Client: The target is an archaeal AsnC/Lrp transcription regulator ligand binding domain-containing protein: MVRGHILITTAPGEMRDIRERIESLSNIKSVEMVTGPYDLIAQAEAEDLSTLTSTVLDNIRHITGVLDTTTCVVIE

The starting antibody Fv, numbered sequentially along each chain, is: VH: QVQLVQSGAEVKKPGASVKVSCKASGYTFTKYAINWVRQAPRQGLEWMGMIFPGGGYTRYAQKFKDRVTMTRDTSTSTVYMELSSLRSEDTAVYYCARAAMYGYLDYIAYWGQGTLVTVSS VL: DIVMTQTPLSLSVTPGQPASISCRSSESLELPDGNSLLYWYLHKPGQPPQLLIYLASNRASGVPDRFSGSGSGTDFTLKISRVEAEDVGVYYCMQTYDYPDTFGGGTKVEIK

Computed backbone of the complex, before any changes:
């Protein structure tokens, strides 16, 4: 299993709705609303790095109102 | 039930601007994006852009980016599309349309009745 | 921009006979979860466009089961098993995979 933090910016005012949609995805463990340059941080787990980076991110990127994503893979 | 009621037909001269309204009812206005799609005579459908009524965020098709402005008034549950520097090729029926959801995805599902804008000299 | 190509440009169909409309995209519309971001609309004269099929193969609420969508990736088909007079209009495919959303050029369906 690999883990990642997905850093997400959203359309202003849409953060709560987008959080709920991301939480519905099977590889997402939690989604938190945050301050700073991002709006949401999602905790993701996948069987391998390929699944984490391509499948989970491609699904998130197609949620209406998601503007940008950055994936931080856990190395520990 | 979801309803989108648009303002009436307009006749404009080249170089003018038009502002079309779209009043929403039957749902939580700030929860769903509103898209604008037009159809010129004897042509297909063309997506112009969308607005998120909650925060007012907009995304425009590049073709219209310099001429279109989409706004909303949350107190009246109304979105507006303004197109400036009108040309004869902007003669079209303009539709507002709300998304529906399937899981995490959106798609255009509910359409207003359309607003005819005629641009003639 | 993703180009959507429909064929044929028009169909003239005897009532009760089947019709088939093809839509091809310049890029794959498929997400890793198997969903294809492809939609079919019918635009009847004097009415706003009507959603028929969402995500390539799902019928929208109230759409008769004579309408079916199929395909994935870049090739999609709308089938009408038995064309009725009320099915007259212009059919459009549309994608939401990448901005801007783009429509096919349309297929006009008429009754002979």
């Amino acid at each position: 299993m690999v883990r990642g933090h997905i850093l997400i910016t959203t359309a202003p005012g849409e953060m709560r709705d987008i959080r709920e949609r991301i939480e519905s995805l099977s590889n997402i463990k939690s989604v938190e609303m945050v301050t700073g340059p991002y709006d949401l941080i999602a905790q993701a787990e996948a069987e391998d790095l390929s699944t984490l980076t391509s499948t989970v991110l491609d699904n998130i990127r197609h949620i209406t109102g998601v503007l940008d994503t950055t994936t931080c893979v856990v190395i520990e | 039930q979801v309803q989108l009621v648009q303002s009436g037909a307009e006749v404009k001269k080249p170089g003018a601007s038009v502002k079309v309204s779209c009043k929403a009812s039957g749902y939580t206005f700030t929860k769903y994006a509103i898209n604008w799609v037009r159809q010129a005579p004897r042509q297909g459908l063309e997506w112009m852009g969308m607005i998120f009524p909650g925060g007012g965020y907009t995304r425009y098709a590049q073709k219209f980016k310099d001429r279109v402005t989409m706004t909303r008034d949350t107190s009246t549950s109304t979105v507006y599309m303004e197109l400036s520097s009108l040309r004869s090729e902007d003669t079209a029926v303009y539709y507002c349309a709300r998304a529906a959801m399937y899981g995490y995805l959106d798609y255009i599902a509910y359409w207003g009745q359309g607003t005819l804008v005629t641009v003639s000299s | 921009d993703i180009v959507m190509t429909q064929t044929p440009l028009s169909l003239s169909v005897t009532p009760g006979q089947p019709a088939s409309i093809s839509c091809r995209s310049s890029e794959s519309l498929e997400l890793p979860d198997g969903n294809s971001l492809l939609y079919w609309y019918l635009h009847k004269p004097g009415q706003p466009p009507q959603l028929l099929i969402y995500l390539a193969s799902n019928r929208a609420s109230g759409v008769p089961d004579r309408f079916s969508g199929s395909g994935s990736g870049t090739d999609f088909t709308l089938k009408i098993s038995r064309v009725e007079a009320e099915d007259v209009g212009v059919y459009y495919c549309m994608q939401t995979y990448d901005y801007p959303d783009t429509f096919g050029g349309g297929t006009k369906v008429e009754i002979k």

Consultant: Every structure and outcome here is a model's prediction, untested by experiment.

Client: Heavy Phe52, in CDR-H2, rests against target Ala11, Glu14, Thr64 and Gly65. What's the verdict on Phe52Leu?

Consultant: Favourable: predicted binding improves greatly, and this becomes the working design. Leucine keeps only the Glu14 and Thr64 contacts, and heavy Tyr57 loses target Pro12. Fewer contacts don't explain the gain, though a smaller side chain may fit more comfortably.

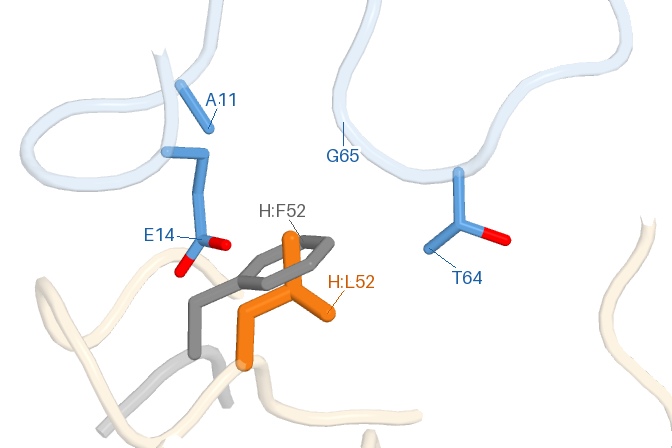
Heavy Phe52Leu, with the old side chain gray, the new one orange, and target Ala11, Glu14, Thr64 and Gly65 blue. These views use one predicted model apiece and draw its polar contacts as dashes; the text follows the consensus of the predictions, so the two can differ.

Client: Heavy Tyr57 touches target Ala11 and Leu67, while light Pro32 meets target Ser54, Thr55 and Asp58. Would heavy Tyr57Asn + light Pro32Met be a gain or a loss?

Consultant: A large predicted loss. No reliable bound arrangement emerges, so there are no new contacts to interpret, and either edit could be responsible.

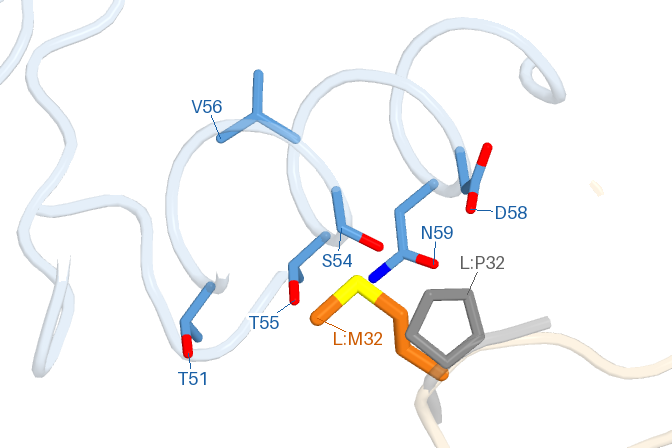
Light Pro32Met, overlaid on the earlier pose, near target Ser54, Thr55 and Asp58.

Client: Heavy Gly54 just grazes target Glu14. Is complex formation favoured or disfavoured by Gly54Glu?

Consultant: Strongly disfavoured in the model, which cannot place the antibody with confidence. Target Glu14 and Asp17 may repel the added acid, or the loop may need glycine's flexibility.

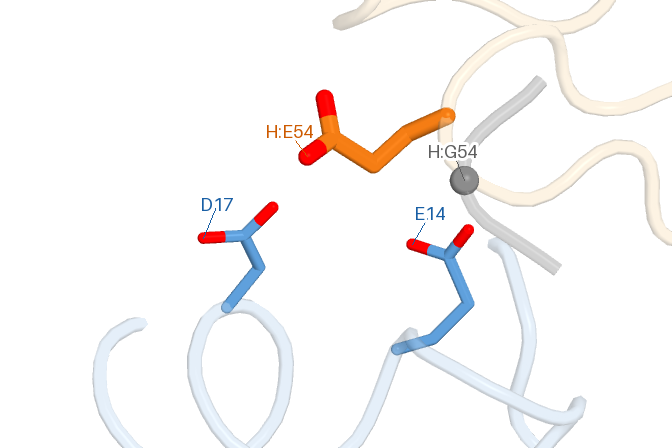
Heavy Gly54Glu with target Glu14 and Asp17.

Client: Heavy Leu52 lies against target Glu14 and Thr64. Does Leu52Glu weaken binding?

Consultant: Yes, predicted binding falls sharply, and the complex is left uncertain. Putting a negative charge in place of a hydrocarbon beside Glu14 is the likely problem.

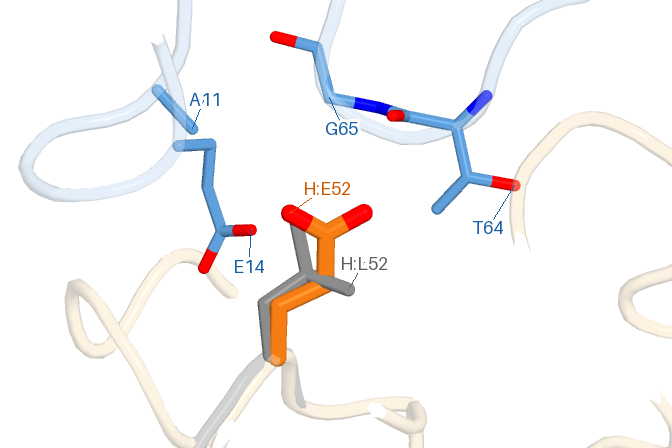
Heavy Leu52Glu, overlaid on the earlier pose, near target Glu14 and Thr64.

Client: Heavy Asp106, in CDR-H3, forms a salt bridge with target Arg21 and a hydrogen bond with target Thr64. What happens to binding with Asp106Ala?

Consultant: It is predicted to decrease greatly, with no dependable structure for the complex. A methyl group can supply neither interaction, which probably accounts for the loss.

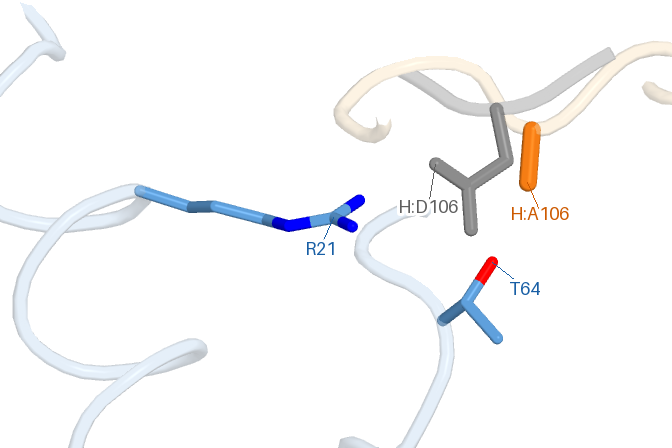
Heavy Asp106Ala, overlaid on the earlier pose, near target Arg21 and Thr64.

Client: Heavy Met101, also in CDR-H3, leans on target Arg21. True or false: Met101Arg would cost some binding.

Consultant: False; it gains predicted binding and joins the working design. Arginine still lies against Arg21 and adds a salt bridge to target Asp17. That pairing seems to outweigh having two positive charges close together.

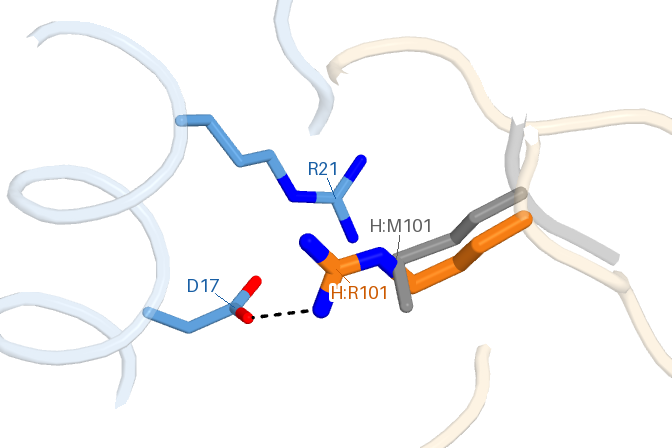
Heavy Met101Arg with target Asp17 and Arg21.

Client: In CDR-L1, light Glu30 has no consistent target contact, and light Pro32 now touches just target Asp58. What's the verdict on Glu30Thr + Pro32Ser?

Consultant: Favourable: modelled binding improves, and both edits are carried forward. Ser32 hydrogen-bonds to Asp58 through its side chain and backbone, whereas proline has neither a hydroxyl nor an amide hydrogen to offer. That is a plausible cause, but Thr30, despite making no lasting contact, removes a negative charge and may contribute.

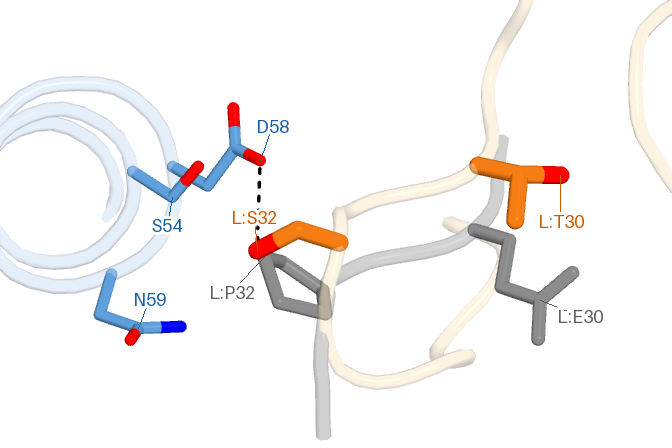
Light Glu30Thr + Pro32Ser with target Ser54, Asp58 and Asn59.

Client: Heavy Asp106 still holds target Arg21 and Thr64. Would Asp106His be a gain or a loss?

Consultant: A large computed loss. Histidine hydrogen-bonds to Arg21 and touches Thr64, but the salt bridge goes, as does heavy Tyr104's backbone bond to Arg21. Light Ser32 gains a bond to target Ser54, apparently too little to offset the missing charge.

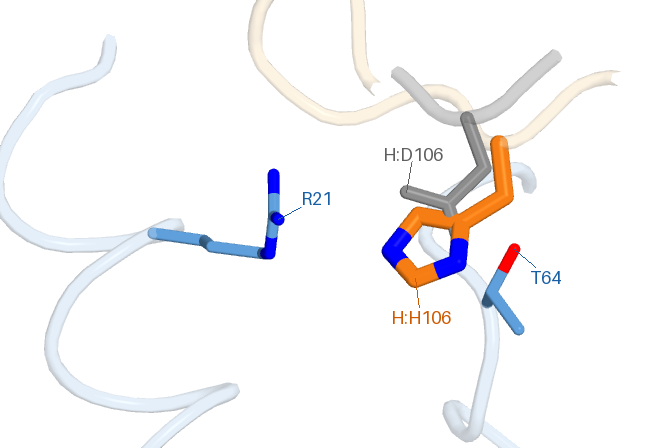
Heavy Asp106His with target Arg21 and Thr64.

Client: Heavy Gly55 skims target Pro12, Gly13 and Glu14, while heavy Arg101 pairs with target Asp17 beside Arg21. Is complex formation favoured or disfavoured by Gly55Ala + Arg101Tyr?

Consultant: Disfavoured, the model predicts. Ala55 settles against Pro12 and Tyr101 hydrogen-bonds to Arg21, but the salt bridge to Asp17 disappears, along with heavy Asp106's to Arg21. Those losses may explain it, though neither edit is seen alone.

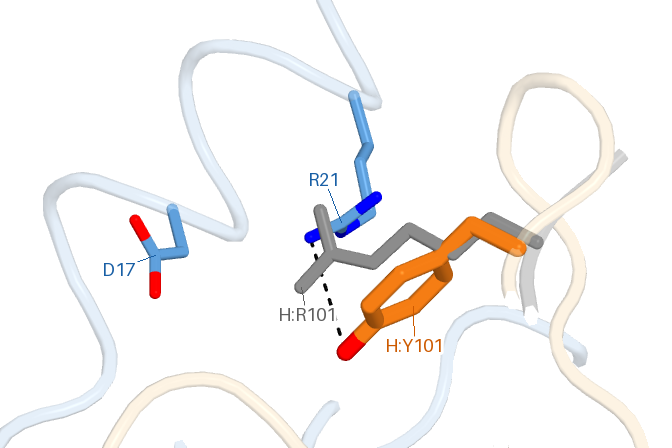
Heavy Arg101Tyr with target Asp17 and Arg21.

Client: Heavy Leu105 only brushes target Arg21 and His62, and heavy Asp106 bonds to target Arg21 and Thr64. Does Leu105Phe + Asp106Glu weaken binding?

Consultant: Yes, by a wide predicted margin. Glu106 keeps the Thr64 hydrogen bond but loses the salt bridge, suggesting that length matters as well as charge. Phenylalanine could share the blame: it hardly reaches the target, and light Leu31 loses His62 in this variant.

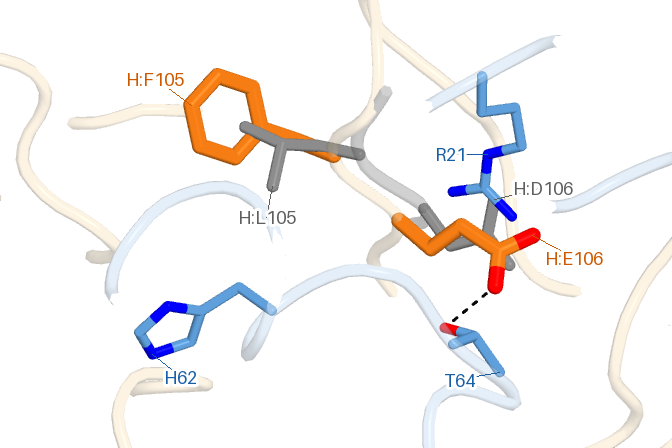
Heavy Leu105Phe + Asp106Glu with target Arg21, His62 and Thr64.

Client: Heavy Tyr57, in CDR-H2, covers target Ala11 and Leu67. What happens to binding with Tyr57Trp?

Consultant: Predicted binding stays about where it is, so the working design keeps tyrosine. Tryptophan retains both contacts and adds target Pro12, while heavy Met50 reaches target Thr64. Either aromatic ring appears adequate for this nonpolar patch.

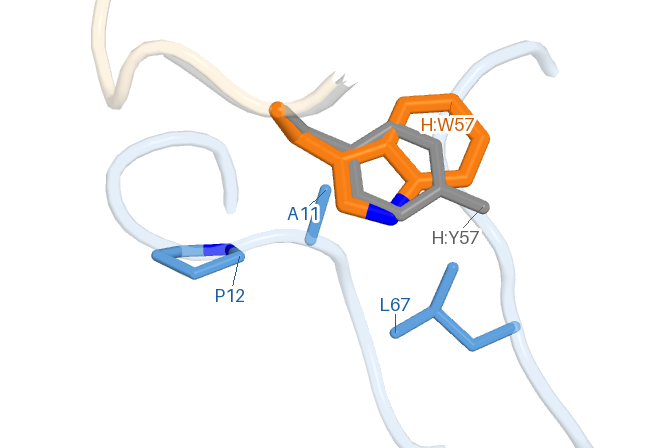
Heavy Tyr57Trp with target Ala11, Pro12 and Leu67.

Client: Heavy Leu105 has only glancing contact with target Arg21 and His62. True or false: Leu105Gln would cost some binding.

Consultant: True, binding is expected to drop. Glutamine merely grazes those residues and target Asn59, and heavy Gly55 gains a backbone hydrogen bond to target Glu14. The contacts don't explain the drop; perhaps leucine helps shape CDR-H3.

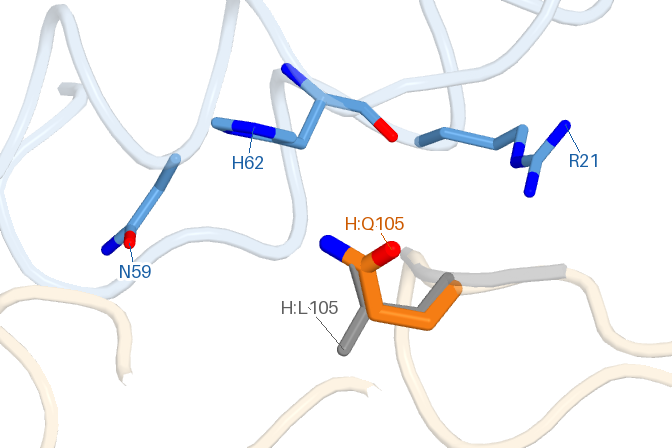
Heavy Leu105Gln with target Arg21, Asn59 and His62.

Client: Back at heavy Leu52, against target Glu14 and Thr64, what's the verdict on Leu52Tyr?

Consultant: Unfavourable, with much weaker predicted binding. Yet tyrosine keeps both contacts and adds hydrogen bonds to target Asp17 and Arg21. Since phenylalanine also trails leucine, an aromatic ring may simply fit poorly here, whatever bonds it adds.

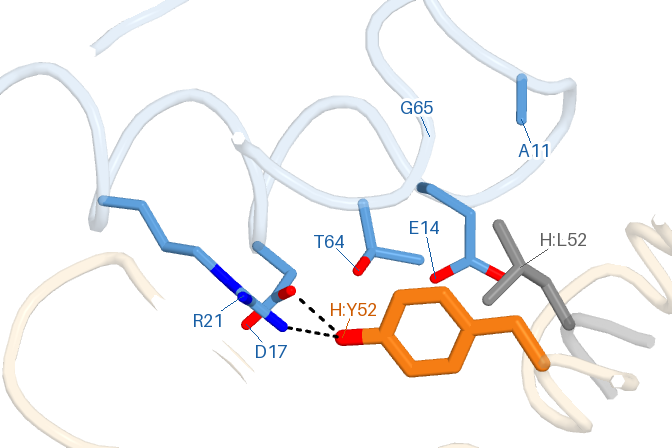
Heavy Leu52Tyr with target Glu14, Asp17, Arg21 and Thr64.

Client: Heavy Tyr57 meets target Ala11 and Leu67. Heavy Tyr104 spreads over target Arg21, Leu25, Asn59 and Ile63, hydrogen-bonding to Asn59 and, by its backbone, to Arg21. Would Tyr57Met + Tyr104Val be a gain or a loss?

Consultant: A large loss in the model. Methionine keeps the old contacts and adds target Pro12, but valine gives up Asn59 entirely, and heavy Leu52 slips off target Glu14. Valine's short reach is a reasonable suspect, although the edits aren't separated.

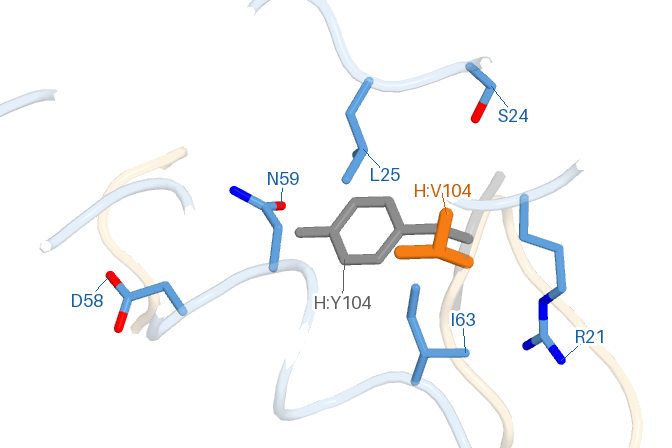
Heavy Tyr104Val with target Arg21, Leu25, Asn59 and Ile63.

Client: Light Leu31 sits against target Asp58 and His62, and heavy Asp106 links target Arg21 and Thr64. Is complex formation favoured or disfavoured by heavy Asp106Tyr + light Leu31Lys?

Consultant: Strongly disfavoured, by prediction. Lysine gains a salt bridge to Asp58 and hydrogen bonds to target Asn59 and His62, while tyrosine bonds to target Asp17. However, the Arg21 salt bridge is gone, and light Ser32 loses its bonds to Asp58. The new interactions seem worth less than those they replace.

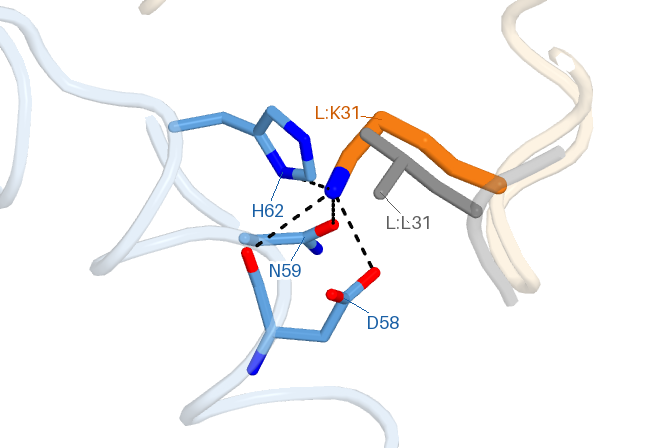
Light Leu31Lys with target Asp58, Asn59 and His62.

Client: Heavy Leu52 contacts target Glu14 and Thr64, and heavy Arg101 contacts target Asp17 and Arg21. Does Leu52Glu + Arg101Tyr weaken binding?

Consultant: Yes, computed binding is far weaker, and no trustworthy complex results. Leu52Glu alone already does that, so tyrosine's share is unclear, but it offers no rescue.

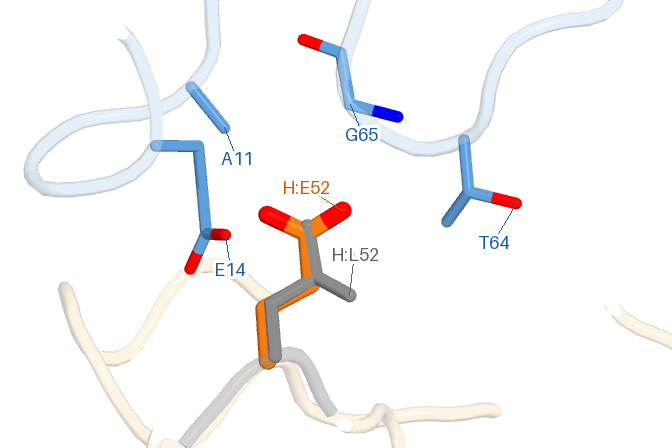
Heavy Leu52Glu, overlaid on the earlier pose, near target Ala11, Glu14, Thr64 and Gly65.

Client: Heavy Arg101 pairs with target Asp17, and heavy Tyr104 spans target Arg21, Leu25, Asn59 and Ile63. What happens to binding with Arg101Lys + Tyr104Ala?

Consultant: Predicted binding decreases steeply. Lysine preserves arginine's contacts, while alanine retains only the Ile63 contact and the backbone bond to Arg21. That points toward the missing ring, without clearing lysine.

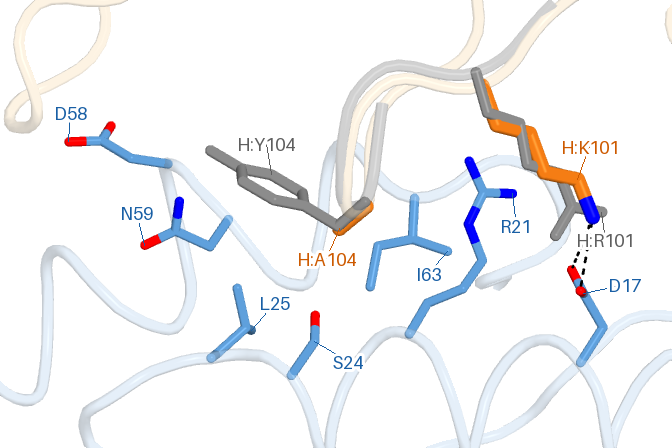
Heavy Arg101Lys + Tyr104Ala with target Asp17, Arg21, Leu25, Asn59 and Ile63.

Client: Heavy Leu105 scarcely meets target Arg21 and His62. True or false: Leu105Trp would cost some binding.

Consultant: True, and the predicted cost is large. Tryptophan makes only marginal contact with target Arg21, Asp58, Asn59 and His62, and light Leu31 loses His62. The Leu105Phe-containing variant loses that contact too, suggesting that bulky rings here disturb their neighbours.

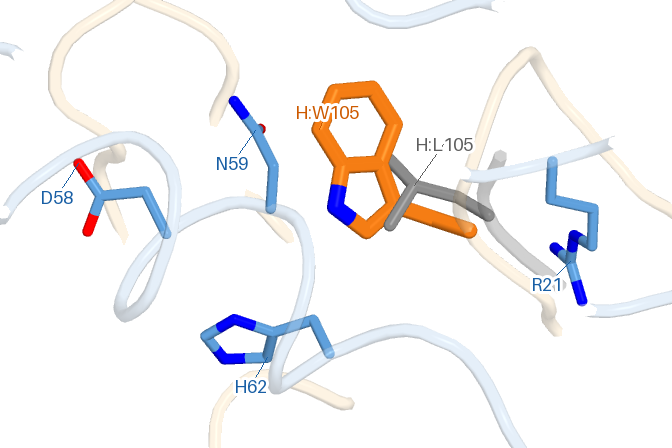
Heavy Leu105Trp with target Arg21, Asp58, Asn59 and His62.

Client: Which design ranks highest overall?

Consultant: The one carrying heavy Phe52Leu + heavy Met101Arg + light Glu30Thr + light Pro32Ser. It is predicted to bind far better than the start, with a confidently modelled interface. Its sequence is: VH: QVQLVQSGAEVKKPGASVKVSCKASGYTFTKYAINWVRQAPRQGLEWMGMILPGGGYTRYAQKFKDRVTMTRDTSTSTVYMELSSLRSEDTAVYYCARAARYGYLDYIAYWGQGTLVTVSS VL: DIVMTQTPLSLSVTPGQPASISCRSSESLTLSDGNSLLYWYLHKPGQPPQLLIYLASNRASGVPDRFSGSGSGTDFTLKISRVEAEDVGVYYCMQTYDYPDTFGGGTKVEIK

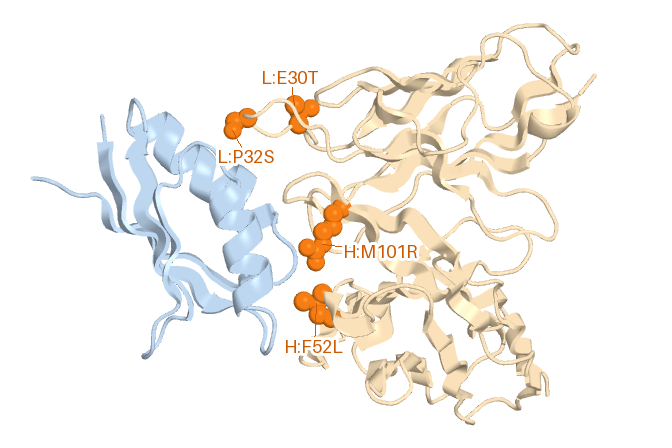
The whole final complex, with the target pale blue, the binder pale orange and side chains that differ from the start as orange spheres.

Client: What does this target want from a binder?

Consultant: The predictions favour a CDR-H3 that matches the neighbouring charges on a target helix: aspartate at heavy 106 for Arg21, and arginine at heavy 101 for Asp17. That aspartate also bonds to target Thr64. At heavy 104 they favour tyrosine, which can cover nonpolar target Leu25 and Ile63 while hydrogen-bonding to Asn59.

In CDR-H2, they favour leucine at heavy 52, against target Glu14 and Thr64, and tyrosine or tryptophan at heavy 57, over target Ala11 and Leu67. On the light chain, the preferred combination has Thr30 and a small hydrogen-bonding Ser32 facing target Asp58, with light Leu31, Leu37 and Tyr97 around target His62.

They argue against glutamate at heavy 52 or 54, aromatic rings at heavy 52, replacing heavy Asp106, shrinking heavy Tyr104, and exchanging heavy Leu105 for something polar or bulky. Extra contacts alone are a poor guide, since several variants add hydrogen bonds and are still predicted to bind less well.